The binder covers a composite surface on RIM1, a mitochondrial single-stranded DNA-binding protein from Wickerhamomyces. Part of that surface is a sheet of strands, with hydrophobic patches bordered by charged side chains, and part is a short helix near the N-terminus. The binder is a helical miniprotein of 72 residues.

Target sequence: MLRSSVFSGLRTSARSFSSSPVSRASSYASTTFIGRVGQDLQETEASSGRKYLRYNIAVQQRKDLPVNWFPIMVFNEQQVSFMTQYIKKGAMVHVEALPEAQTLEGEDGSRQFRVSFIQKSVNLLSNPNSSEGAQ

Starting binder: SAYEDVIEVIMDEAGLSREQLLEKLERVFEDDEEDVQYYINNKGMSRDEALQRLAIKAYIFYPDELISLLRQ

Every structure here, and every gain, loss or tie, is a computational estimate rather than a measurement. Mutations always belong to the binder. Each design is built on and compared with the reference, meaning the best design so far, initially the starting binder.

Problem: What does E8L/N42Q/K57E/F61H do to the starting binder?

Solution: It is predicted to be very harmful, and no reliable complex emerges. In the reference, binder Lys57 and Phe61 lie in helix 4. The lysine pairs with target Glu100, and the ring covers the target strand from Glu100 to Leu104. Reversing that charge and making the ring polar could both be costly, as could losing binder Glu8's salt bridge to target Arg50.

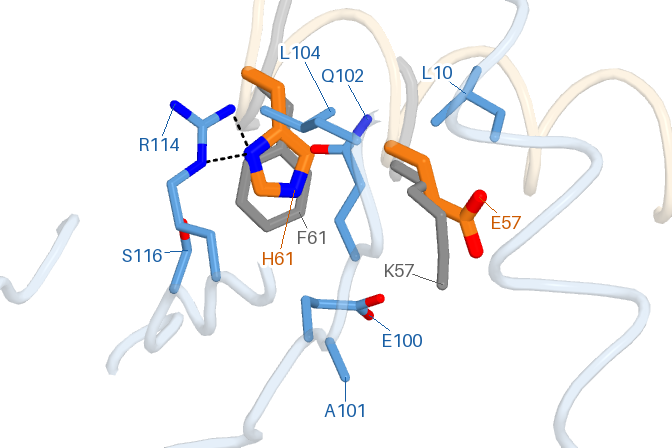
F61H and K57E near target Leu10, Glu100 and Leu104, with old side chains in gray, new ones in orange and target residues in blue. The close-ups each come from a single predicted structure, whose polar contacts are dashed; the text follows the consensus of the predictions, so the two can differ.

Problem: How does E13L/L66A compare?

Solution: The pair is predicted to be harmless, with no real gain, so the reference stands. In helix 1, binder Leu13 gives up a backbone hydrogen bond with target Ser47 but adds packing against target Tyr52. Binder Ala66 no longer reaches target Phe7. The gains and losses may simply cancel.

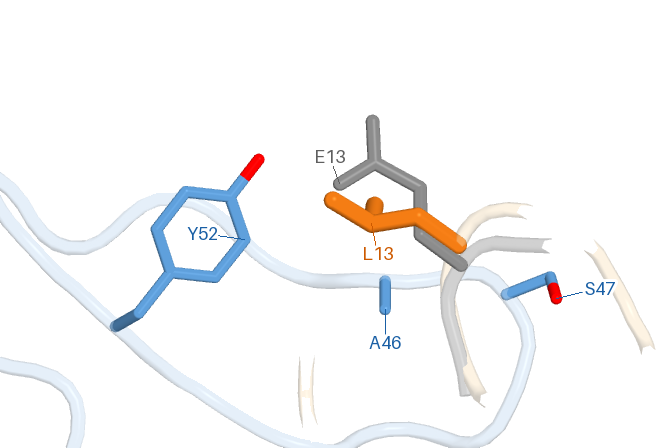
E13L beside target Ala46, Ser47 and Tyr52.

Problem: What happens with D12T/Y38M/R53K/I60R?

Solution: The calculation strongly disfavors it and cannot place the binder with confidence. Binder Ile60 normally sits against target Met73, Phe75, Glu100 and Ile118, a mostly oily setting for an arginine. That is a plausible culprit, though D12T also removes a salt bridge to target Arg50.

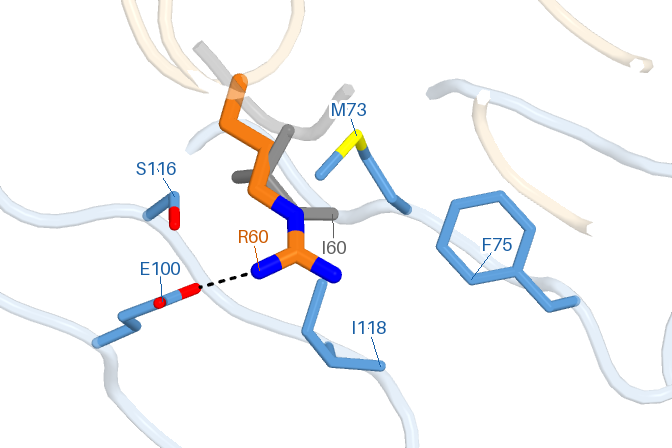
I60R among target Met73, Phe75, Glu100 and Ile118.

Problem: And Y38W/R53E?

Solution: This is expected to hurt badly, again leaving no dependable binding mode. Binder Arg53 forms a salt bridge with target Glu100, which a glutamate would probably repel. The larger ring at binder position 38, by target Ala14, may add to the trouble.

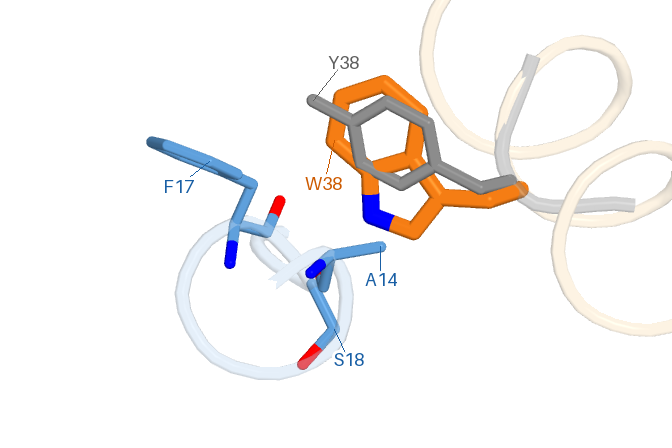
Y38W near target Ala14, Phe17 and Ser18, with the variant overlaid on the reference pose.

Problem: What is the effect of Y59F alone?

Solution: It is computed to be highly favorable and becomes the reference. Binder Tyr59, in helix 4, rests on target Phe75, whereas phenylalanine contacts both Phe75 and target Tyr52. Removing the hydroxyl likely lets the ring settle into this aromatic patch without burying a polar group. The gain comes even though binder Glu8 loses its salt bridge to target Arg50.

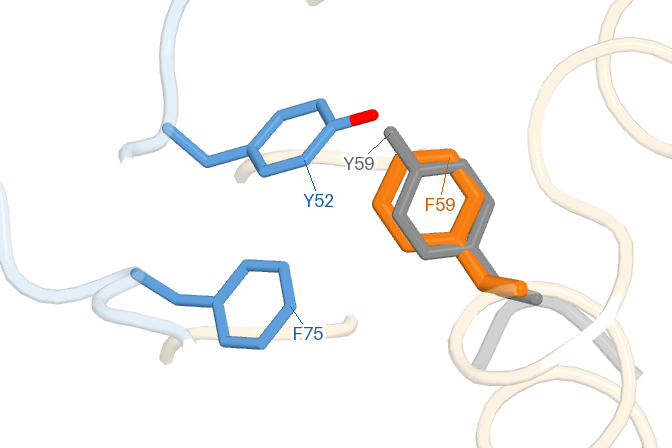
Y59F next to target Tyr52 and Phe75.

Problem: Where does V9F/K43E lead?

Solution: The calculation favors it, and both mutations are carried forward. Binder Val9 touches target Tyr52 and Phe75, and the larger phenylalanine extends to target Ala46 and Arg50 as well. In helix 3, binder Lys43 only grazes the target, while Glu43 hydrogen-bonds to the side chain and backbone of target Ser27. Either change could supply the gain.

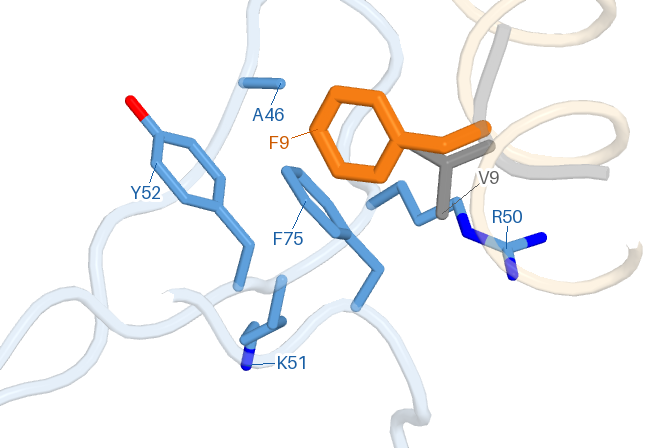
V9F with target Ala46, Arg50, Tyr52 and Phe75.

Problem: How does E13S/E43L fare?

Solution: It is predicted to be very harmful. In this reference, binder Glu13 hydrogen-bonds to target Ser47 and Ser48, and binder Glu43 to target Ser27. Serine seems too short to keep the first set of bonds, and a leucine side chain cannot make the second. Both replacements merely brush the target.

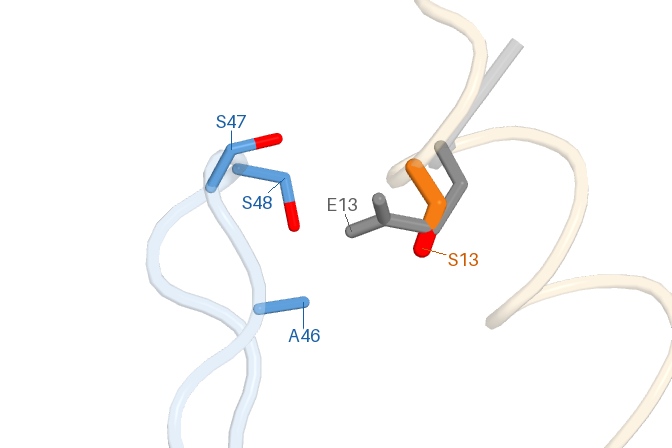
E13S beside target Ala46, Ser47 and Ser48.

Problem: What about F9M/E13T/R53T/E65R?

Solution: This combination is expected to hurt. Binder Met9 keeps the same neighbors as phenylalanine, so the cost more likely lies elsewhere. On the binder, Thr13 loses the hydrogen bonds to the target serines, Thr53 loses the salt bridge to target Glu100, and Arg65 lacks the glutamate's contact with target Phe7.

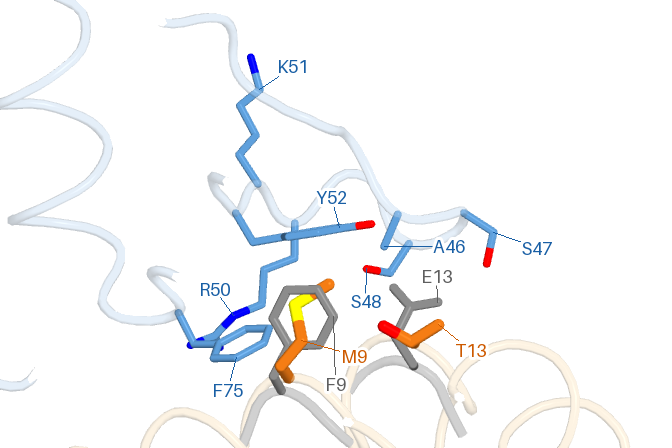
F9M and E13T near target Ser47, Ser48, Tyr52 and Phe75.

Problem: What does I60W do by itself?

Solution: It is computed to be very unfavorable, with no trustworthy complex. Tryptophan is hydrophobic but far bulkier than isoleucine, and the space among target Met73, Phe75 and Ile118 probably cannot hold it. Together with the design containing I60R, this suggests a site for a compact, nonpolar side chain.

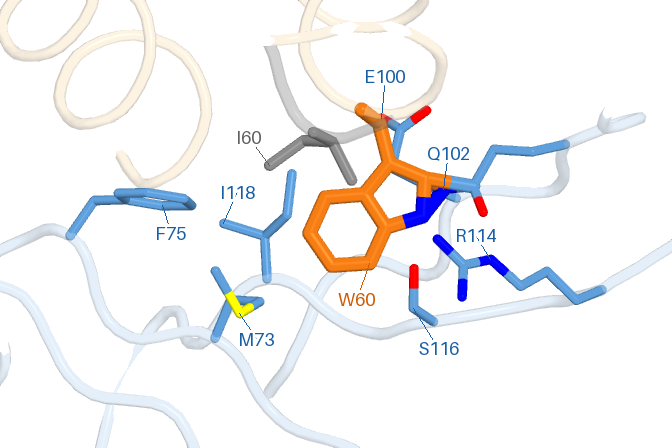
I60W among target Met73, Phe75, Glu100 and Ile118.

Problem: How does E30D/D31H/Y62W/L66V perform?

Solution: It is expected to help and becomes the new reference. In the loop after helix 4, binder Tyr62 contacts target Phe7 and Leu104. Tryptophan adds target Val6 and Gln102, spanning the target's helix and strand more broadly. Binder Val66 sits more firmly on target Phe7, binder His31 trades a hydrogen bond to target Ser4 for packing, and binder Asp30 makes no lasting contact. Better hydrophobic coverage is a likely explanation, though no mutation is isolated.

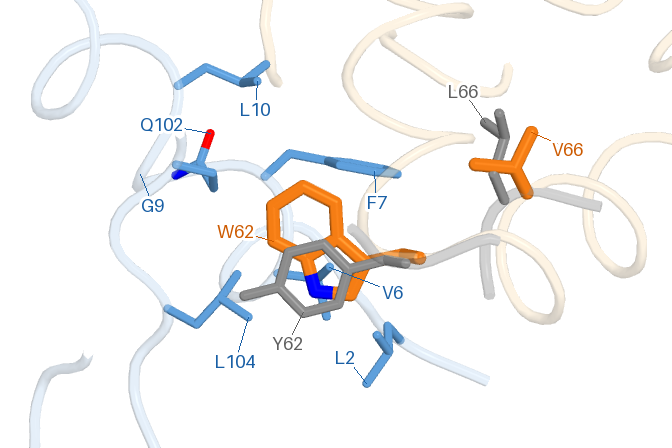
Y62W and L66V around target Val6, Phe7, Gln102 and Leu104.

Problem: Does D5E change anything?

Solution: The calculation rates it about even, and it is not kept. Binder Glu5 preserves the aspartate's hydrogen bond to target Asn76 while losing contact with target Phe75. Either acid seems able to serve at this spot in helix 1.

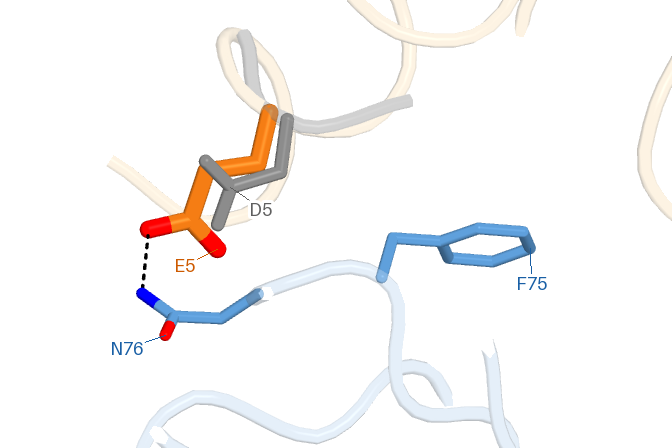
D5E beside target Phe75 and Asn76.

Problem: What comes of V6L/E34Q/E43L/E65V?

Solution: It is strongly disfavored by the calculation. Binder Leu43 again forfeits the hydrogen bonds to target Ser27. Binder Leu6 keeps target Phe75 but loses target Ile118, and nearby binder Ala2, Tyr3 and Asp5 also shed contacts, as if helix 1 were nudged aside. Binder positions 34 and 65 have little contact to lose.

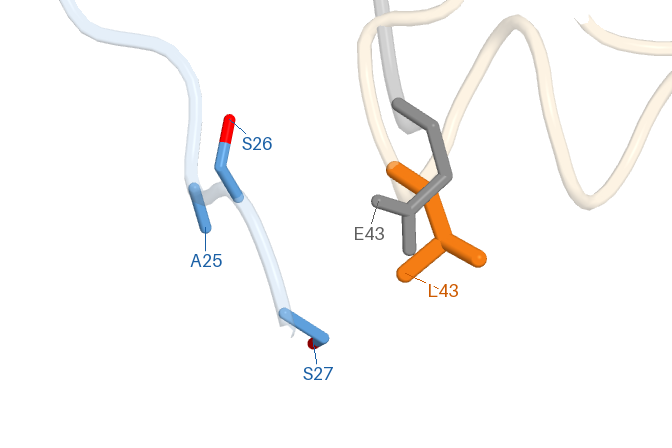
E43L near target Ala25, Ser26 and Ser27.

Problem: What does R71L do?

Solution: It is predicted to be harmless but no better, leaving the reference unchanged. Binder Arg71, in helix 5, hydrogen-bonds to target Ser47, whereas leucine finds no lasting partner. That bond apparently contributes little.

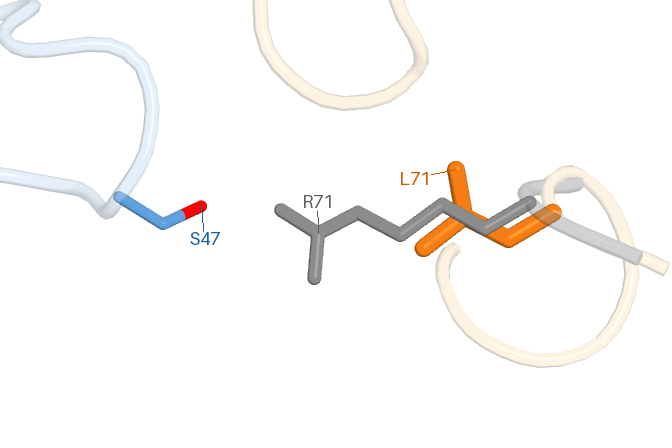
R71L with target Ser47.

Problem: How does E8K/D35E/F61L/R71G turn out?

Solution: It is expected to hurt a great deal. Binder Leu61 retains target Gln102 and Leu104 but loses Glu100, Ala101 and Arg114, suggesting that a broad ring covers these strands better. Binder Lys8 replaces a salt bridge to target Arg50 with a like charge. Binder Glu35 gains a backbone hydrogen bond with target Arg11 but leaves target Leu10, and binder Gly71 lets go of target Ser47.

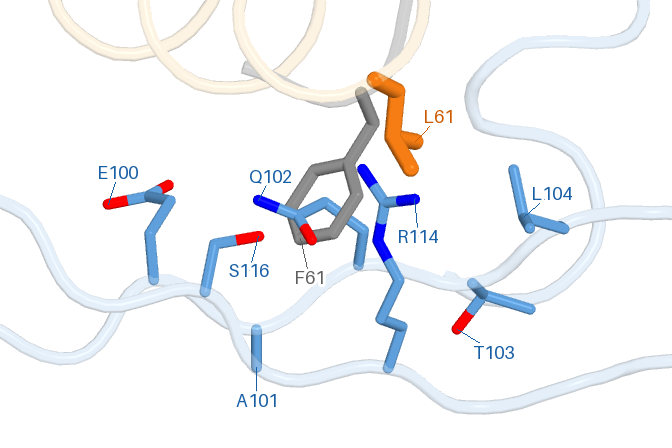
F61L against target Glu100, Gln102, Leu104 and Arg114.

Problem: What is the effect of F29Y?

Solution: It is computed to be unfavorable. Binder Phe29, in helix 2, contacts target Phe7, and tyrosine does not. Binder Trp62 also loses Phe7, while binder Leu54 and Lys57 lose target Leu10. The added hydroxyl seems to unsettle the hydrophobic cradle around the target's helix.

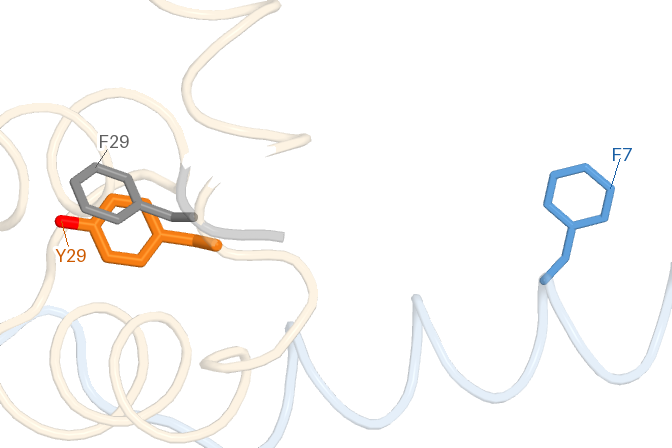
F29Y beside target Phe7.

Problem: And F29D/D32Y/K57F/R71H?

Solution: The set is predicted to be very harmful. Binder Asp29 brings a charge into that cradle, and binder positions 29, 58, 62 and 66 all lose target Phe7. Binder Phe57 touches target Gln102 but gives up the lysine's packing on target Leu10 and its hydrogen bond to the backbone of target Ala101. A weaker hold on the target helix likely explains much of the drop.

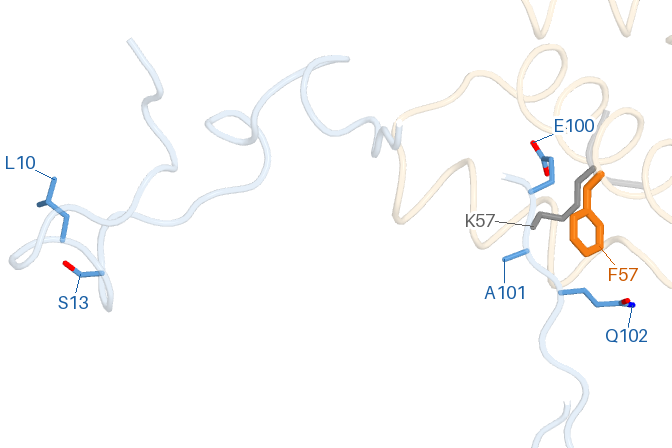
K57F near target Leu10, Glu100, Ala101 and Gln102.

Problem: How does D35W/R53Y/I56M/Q72F compare?

Solution: The calculation disfavors it heavily. In helix 3, binder Asp35 lies against target Leu10 and Arg11, but tryptophan only skims target Ser13. Binder Tyr53 turns the salt bridge with target Glu100 into a hydrogen bond and packing, binder Met56 also touches Glu100, and binder Phe72 stays clear of the target. The new contacts apparently cannot replace the charge pair and the helix packing.

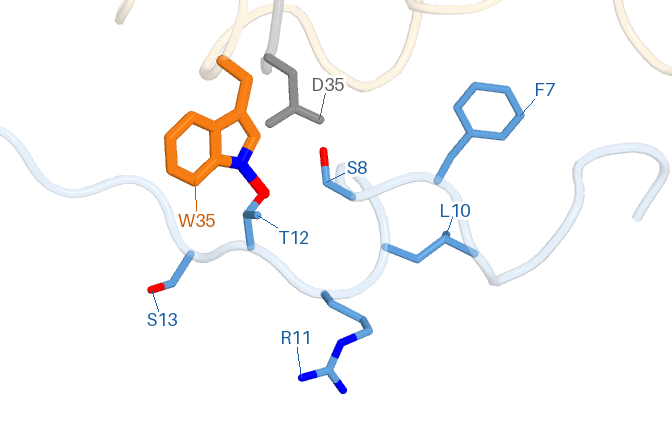
D35W by target Leu10, Arg11 and Ser13.

Problem: What happens with F29Y/R71H?

Solution: The pair is expected to hurt. Binder Tyr29 again misses target Phe7, as do binder Val28, Trp62 and Val66. Binder His71 loses the bond to target Ser47, but R71L loses it harmlessly and F29Y is unfavorable alone, so the tyrosine is the likelier cause.

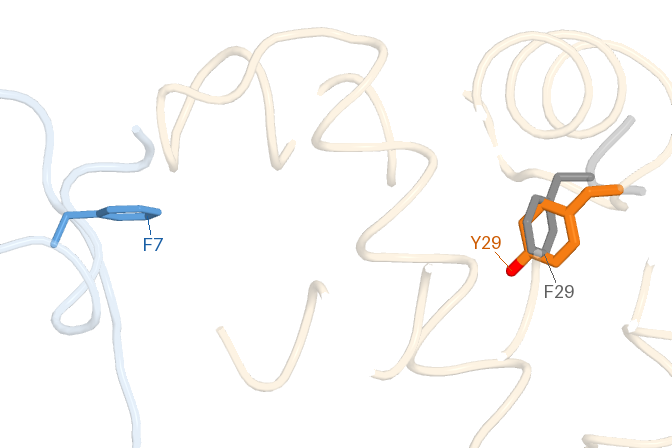
F29Y next to target Phe7.

The best design overall carries V9F/E30D/D31H/K43E/Y59F/Y62W/L66V. It is strongly favored over the starting binder, and its interface is predicted with confidence.

Final binder: SAYEDVIEFIMDEAGLSREQLLEKLERVFDHDEEDVQYYINNEGMSRDEALQRLAIKAFIFWPDEVISLLRQ

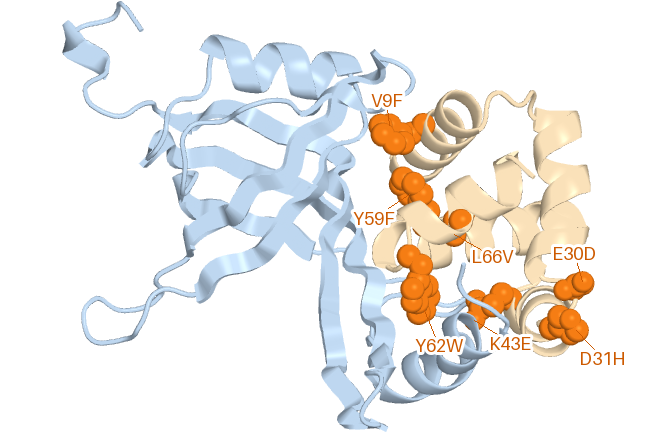
The final complex, with the target in pale blue, the binder in pale orange and side chains that differ from the start as orange spheres.

The predictions favor a binder that covers both of this target's hydrophobic regions. On the sheet, target Tyr52 and Phe75 suit phenylalanines at binder positions 9 and 59, with compact Val6 and Ile60 of the binder reaching target Ile118. At the helix, target Phe7 suits a cradle of binder Phe29, Trp62 and Val66, while binder Phe61 covers the adjoining strand.

Around these regions, the favored designs match the target's polar groups: binder Arg53 faces target Glu100, binder Lys57 meets the backbone of target Ala101, binder acids at 8 and 12 face target Arg50, and binder glutamates at 13 and 43 reach target serines. Most of these preferences rest on combined mutations, so they are less certain. Binder positions 5 and 71 show some tolerance. The clearest things to avoid are a hydroxyl on the ring at binder position 29 or 59 and excess bulk at 60, followed by like charges opposite target Glu100 or Arg50.